Researcher: The target is a carrier domain-containing protein from Bacillota, possibly just one domain of it: MNNKLEGIFSGLVPPETLQQIACQYDDIADTNIKELGVDSLAIMELVLRIEESLDIIIDYETFSVEQVATPRLIMNMLASGQVS

The starting binder is a nanobody: QVQLQESGGGLVQAGDSLRLSCAASGRTSGIRVVGWFRQAPGKEREFVAGISWSGGRTHYADFVKGRFTISRDNVKNTVYLQMNSLKPEDTAVYYCAALADDPDGPPGSLKYYWGQGTQVTVSS

How does it sit on the target?

Modeller: Every structure and effect on binding here comes from computation, not experiment. Numbering is sequential along each chain, with no antibody scheme.

The nanobody covers a helical face and neighbouring loops. In CDR1, R32 forms a salt bridge with target E45 but lies near the like-charged target R49, while V33 rests on target L41. Framework F37 touches target S40 and L41, and framework F47 also meets that serine. In CDR2, S52 and R57 contact target L48, and H59 contacts target M44 and Y60. R57 also lies against that tyrosine, pairs with target E51 and hydrogen-bonds to the backbone of target I58. In CDR3, L99 meets target A42, L110 lies along target G11 and L12, and Y112 sits by target D39, L41 and A42.

Researcher: What does R32Q+H59E do to the binder?

Modeller: Predicted affinity is about unchanged, so the starting design remains the incumbent, the best so far. Q32 gives up the salt bridge to target E45 and only grazes target S40, while position 59 moves from target M44 and Y60 to L41. The nanobody docks differently, so this says little about what the original pose needs.

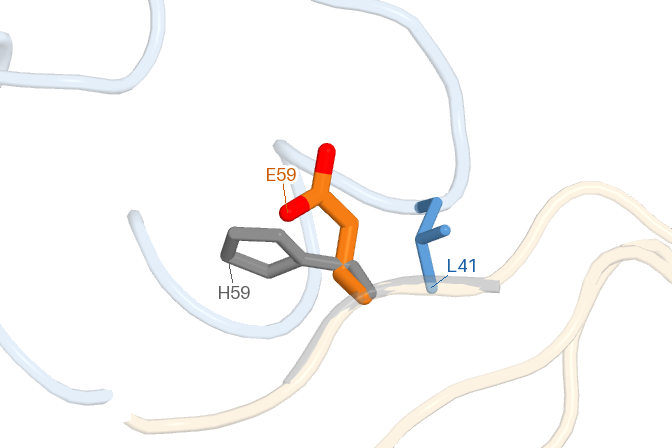
H59E near target L41, with the old binder laid onto the new pose, the old side chain gray, the new one orange and the target blue. Throughout, dashed lines are the polar contacts of just the one model drawn; only those that persist from model to model count as bonds in the text.

Researcher: And L99I+L110F, in CDR3?

Modeller: The modelled interface improves, and this mutant becomes the incumbent. I99 keeps target A42 and adds L12, L41 and E45, suggesting that its branched shape fits this largely nonpolar spot. Position 110 leaves target G11 and L12, losing a backbone hydrogen bond, and lays its ring against target R49. Among other shifts, binder R32 gains a salt bridge to target E52, while CDR2 loses packing against target L48. Neither mutation can be credited alone.

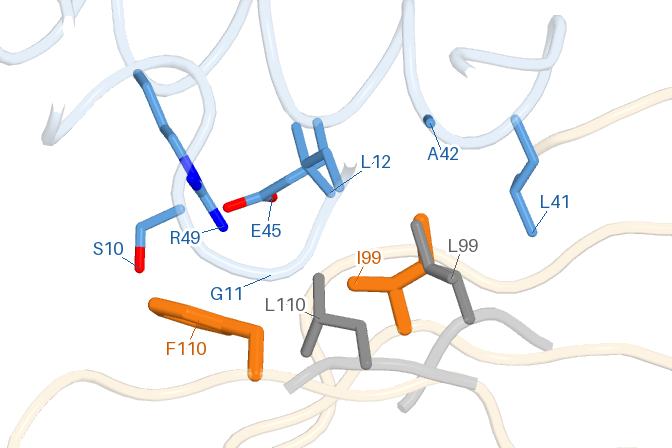
L99I+L110F with target G11, L12, L41, A42, E45 and R49.

Researcher: What happens with S52T+Y112R?

Modeller: Predicted affinity is higher, and both mutations carry forward. Threonine's extra methyl group may explain why position 52 now sits against target L48, which serine only brushes in the previous incumbent. In CDR3, R112 replaces tyrosine's hydrogen bond and packing at target D39 with a salt bridge, a plausible match for that acidic loop residue.

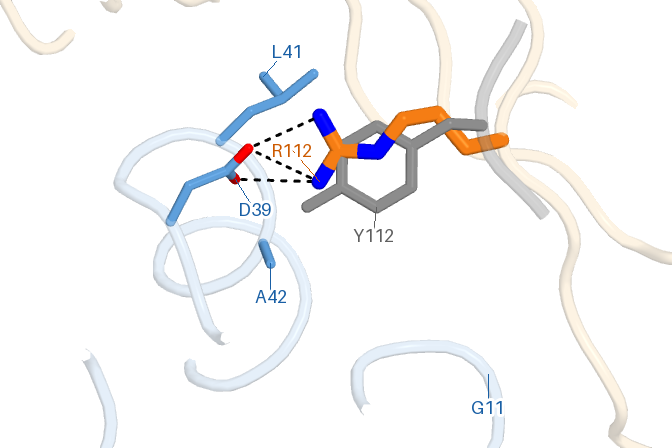
Y112R with target G11, D39, L41 and A42.

Researcher: How does R32K+T52D fare?

Modeller: It is predicted to be severely damaging, so the incumbent stays. K32 remains positive and still touches target E45, but the salt bridges to target E45 and E52 are gone. Arginine's broader, longer head may be needed to span them. D52 still contacts target L48, though a carboxylate beside leucine probably pays for shedding water.

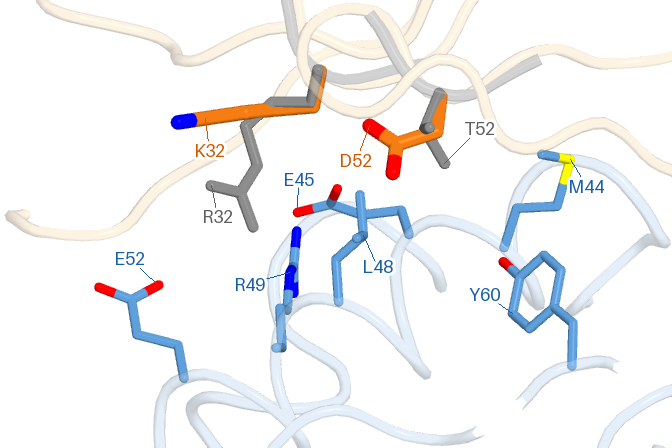
R32K+T52D with target M44, E45, L48, R49 and E52.

Researcher: What about G35N+H59Y?

Modeller: Predicted affinity is much lower, and no reliable pose emerges. In the incumbent, G35 of CDR1 just reaches target L41, and H59 rests on target M44. Both replacements are larger and might crowd the interface, but there are no trustworthy new contacts to confirm that.

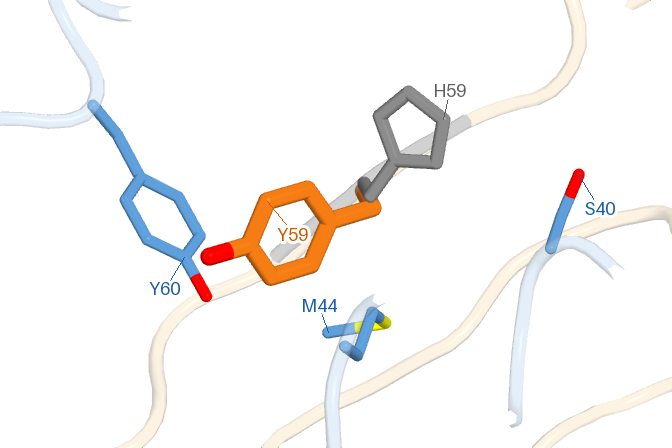
H59Y laid onto the earlier design's pose, with target S40, M44 and Y60.

Researcher: And V33S+T58W?

Modeller: The modelled interface deteriorates sharply. V33 fits against target L41, M44 and E45, whereas the small, polar serine makes only glancing contact, probably leaving nonpolar surface poorly covered. Position 58 in CDR2 hardly engages target M44 and Y60 with either side chain. Binder R57 also loses its hydrogen bond to the target I58 backbone.

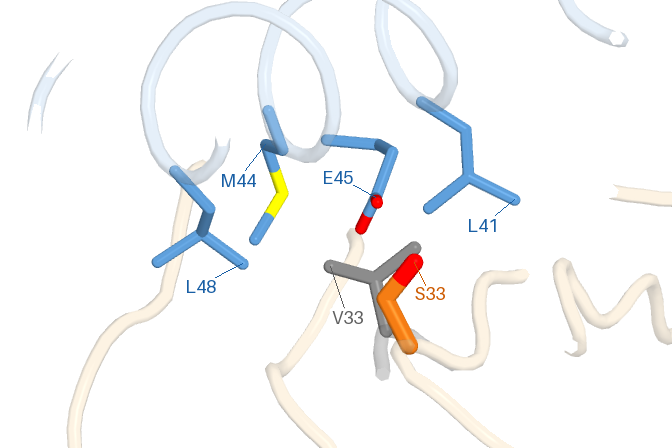
V33S with target L41, M44, E45 and L48.

Researcher: What comes of V34G+G35D, in CDR1?

Modeller: The pair is predicted to be very damaging, and the mutant cannot be placed with confidence. Both original residues only skim target L41, so lost contacts explain little. Removing valine may weaken the nanobody's own packing, and aspartate could bring a charge next to the target's leucine.

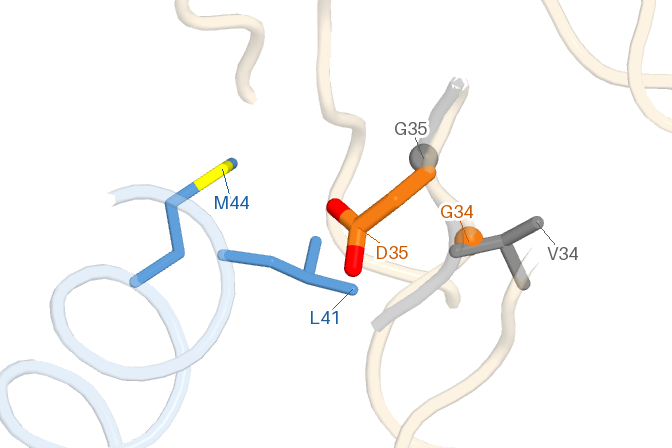
V34G+G35D laid onto the earlier design's pose, with target L41 and M44.

Researcher: How about R32N+V33A?

Modeller: Predicted affinity is far lower, with no dependable binding geometry. Neutral asparagine cannot reproduce arginine's salt bridges to target E45 and E52, and alanine offers less surface than valine to target L41 and M44. The mutant probably weakens charge pairing and nonpolar packing together.

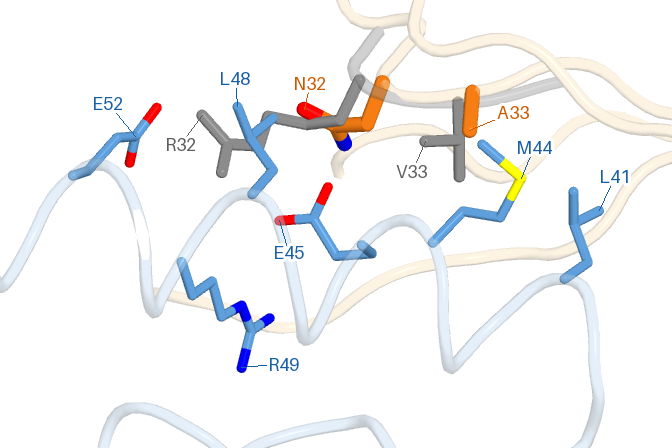
R32N+V33A with target L41, M44, E45 and E52.

Researcher: And R32V+G50P?

Modeller: This is predicted to be highly damaging, and the pose is uncertain. Valine has no charge to offer target E45 and E52. G50 in CDR2 lightly touches target L41 and M44, and proline there could distort the strand by restricting its backbone.

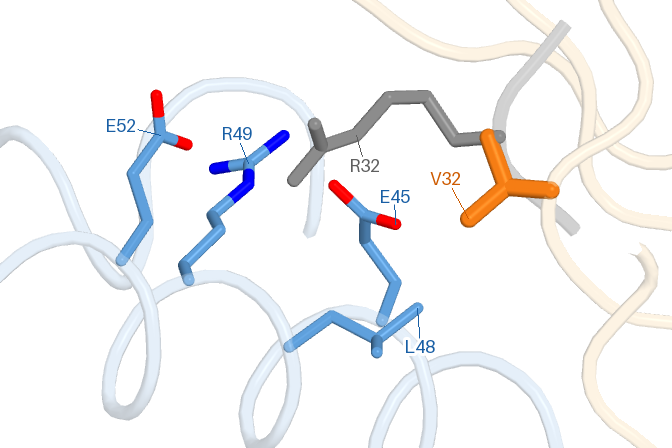
R32V with target E45, L48, R49 and E52.

Researcher: What does T58S+F110T give?

Modeller: It is predicted to be advantageous and becomes the incumbent. T110 hydrogen-bonds to target R49, replacing phenylalanine's packing against target E45 and R49. A small polar group may suit this charged patch better than a ring. S58 stays peripheral, grazing target Y60, and binder I99 loses target L12. The hydrogen bond is a plausible cause, but the two mutations are not separated.

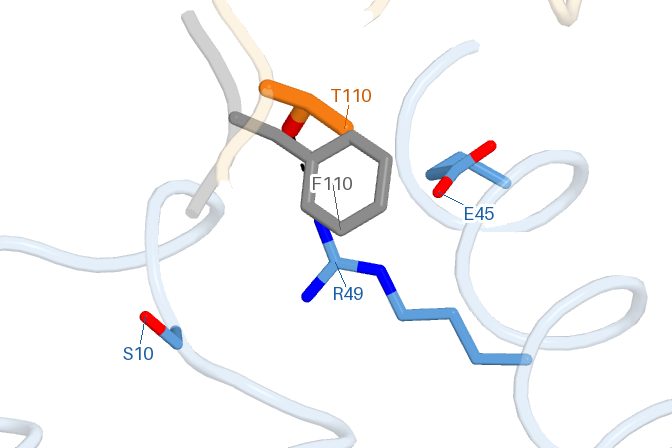
F110T with target S10, E45 and R49.

Researcher: What about G50V+T52W, in CDR2?

Modeller: The modelled interface deteriorates greatly, so the incumbent stands. V50 now presses on target M44. W52 keeps target L48, adds M44 and Y60, and hydrogen-bonds to the methionine's backbone. Despite some further gains, binder V33, F37 and F47 lose target M44, D39 and L41, respectively. The added bulk seems to win local contacts by unseating its neighbours.

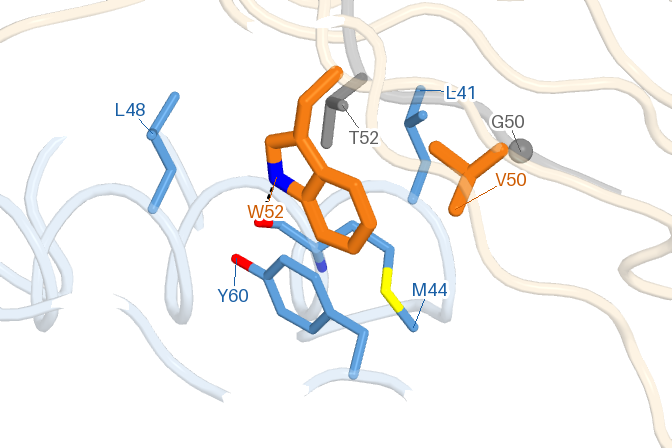
G50V+T52W with target L41, M44, L48 and Y60.

Researcher: And G50T+I99S?

Modeller: Predicted affinity is much lower. S99 hydrogen-bonds to target E45 but gives up isoleucine's packing across target L41, A42 and E45, probably a poor trade. T50 meets target L41 and M44 more fully than glycine does. Binder V33 loses target E45, and framework F37 and F47 again lose target D39 and L41, hinting that a side chain at position 50 displaces them.

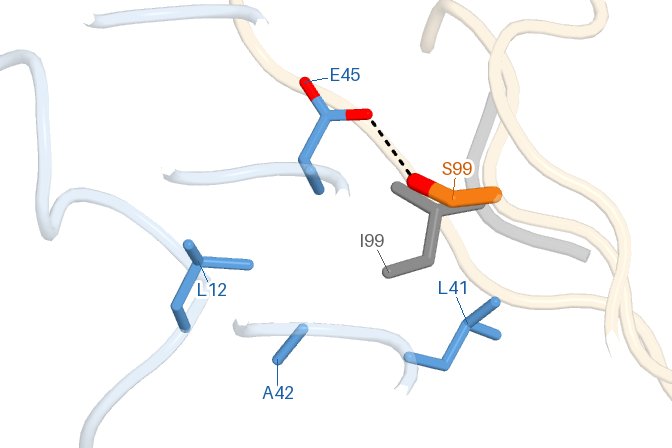
I99S with target L12, L41, A42 and E45.

Researcher: How does R57Y+H59W compare?

Modeller: The modelled interface deteriorates. Y57 keeps contact with target Y60 but loses both the salt bridge to target E51 and the hydrogen bond to the target I58 backbone. W59 extends beyond target M44 to I43 and V65, yet the added packing apparently fails to replace those polar links.

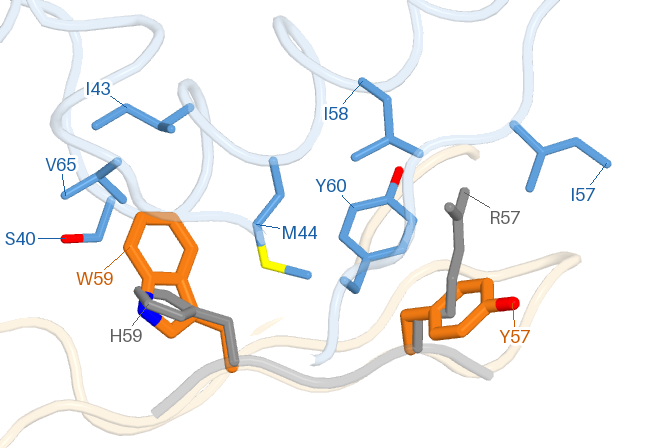
R57Y+H59W with target I43, M44, I58, Y60 and V65.

Researcher: What happens with G35K+T110A?

Modeller: The combination is predicted to be severely damaging, leaving no credible pose. Alanine lacks the hydroxyl that T110 can offer target R49. Lysine puts a long, charged chain where glycine sits near target L41, and there may be no room for it.

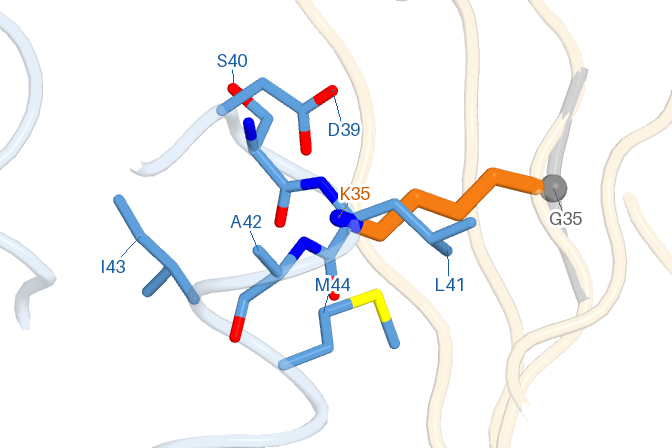
G35K laid onto the earlier design's pose, with target D39, S40, L41 and M44.

Researcher: And G35I+I99W?

Modeller: Predicted affinity is far lower, and the placement is again unreliable. Tryptophan may be too large for the space I99 fills against target L41, A42 and E45. Isoleucine at 35 is nonpolar, so if that position is responsible, size or backbone strain fits its replacements better than polarity alone.

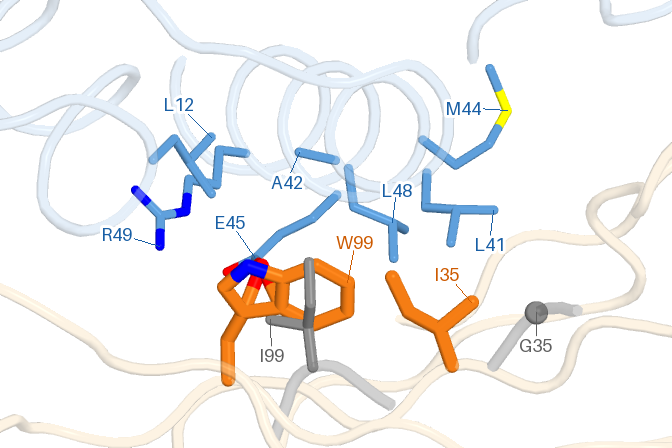
G35I+I99W with target L12, L41, A42, M44 and E45.

Researcher: What does R32Y+T52R do?

Modeller: The modelled interface deteriorates markedly. Y32 lies against target E45 and L48 but forfeits the salt bridges to target E45 and E52. R52 keeps threonine's contact with target L48 and adds a salt bridge to target E51. A positive charge in CDR2 apparently cannot substitute for the one in CDR1.

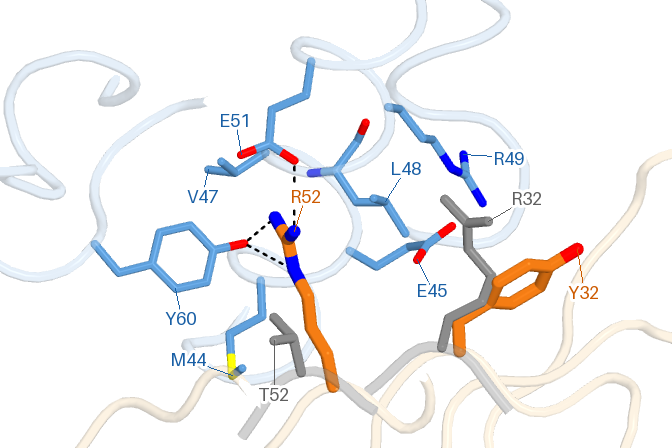
R32Y+T52R with target E45, L48, R49 and E51.

Researcher: How about G35D+I51N?

Modeller: It is predicted to be very damaging, with no well-defined complex. Binder G35 and I51 make only marginal contact with target L41 and M44, respectively, so the contacts do not explain the loss. Aspartate may crowd position 35, and asparagine may disturb the nonpolar packing beneath CDR2.

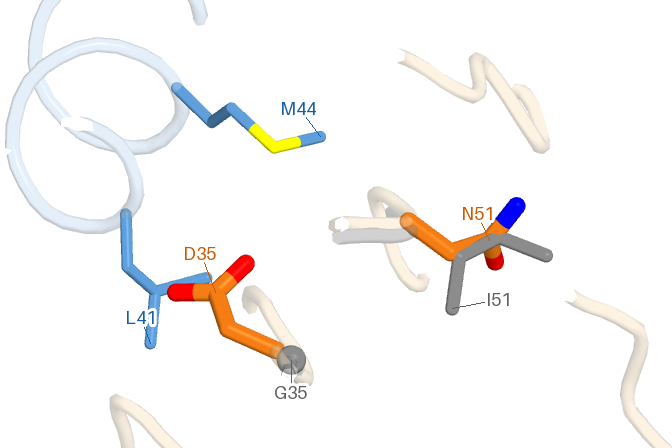
G35D+I51N laid onto the earlier design's pose, with target L41 and M44.

Researcher: And V33I+R57L?

Modeller: Predicted affinity is lower. I33 keeps target L41, M44 and E45 and adds L48, although binder I99 loses target A42. L57 still touches target Y60 but cannot make arginine's links to target E51 and I58. As with tyrosine there, losing them is a plausible cost.

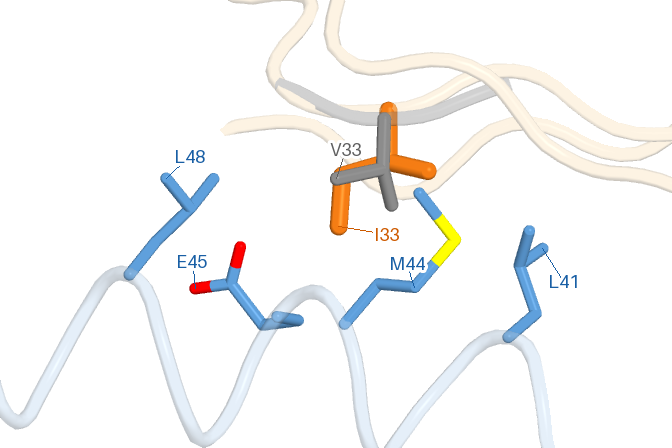
V33I with target L41, M44, E45 and L48.

Researcher: Which design is best overall?

Modeller: The incumbent, carrying S52T+T58S+L99I+L110T+Y112R. Its predicted affinity is far higher than the starting design's, and its interface is modelled with confidence. Its sequence is: QVQLQESGGGLVQAGDSLRLSCAASGRTSGIRVVGWFRQAPGKEREFVAGITWSGGRSHYADFVKGRFTISRDNVKNTVYLQMNSLKPEDTAVYYCAAIADDPDGPPGSTKRYWGQGTQVTVSS

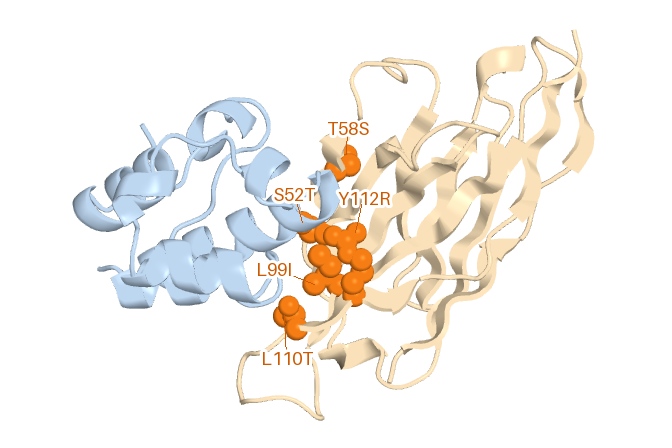
The final complex, with the target pale blue, the binder pale orange and side chains that differ from the start as orange spheres.

Researcher: So what does this target want from a binder?

Modeller: The predictions favor compact packing over the target's nonpolar centre, with arginines on the surrounding acids. Binder V33 and I99, helped by F37, F47 and H59, cover target L41, A42 and M44, while a modest, uncharged T52 meets target L48. Around them, binder R32 pairs with target E45 and E52, binder R57 with target E51 and the I58 backbone, and binder R112 with target D39. A small hydrogen-bonding residue at binder position 110 appears to suit target R49.

Because the mutations come in pairs, each single-position preference is an inference. Still, the predictions favor keeping glycine at binder positions 35 and 50, and they disfavor shrinking 33 or 99, putting tryptophan at 99, adding bulk or charge at 52, and replacing arginine at 32 or 57 in this pose. Extra contacts tend not to pay when they cost the existing packing or salt bridges.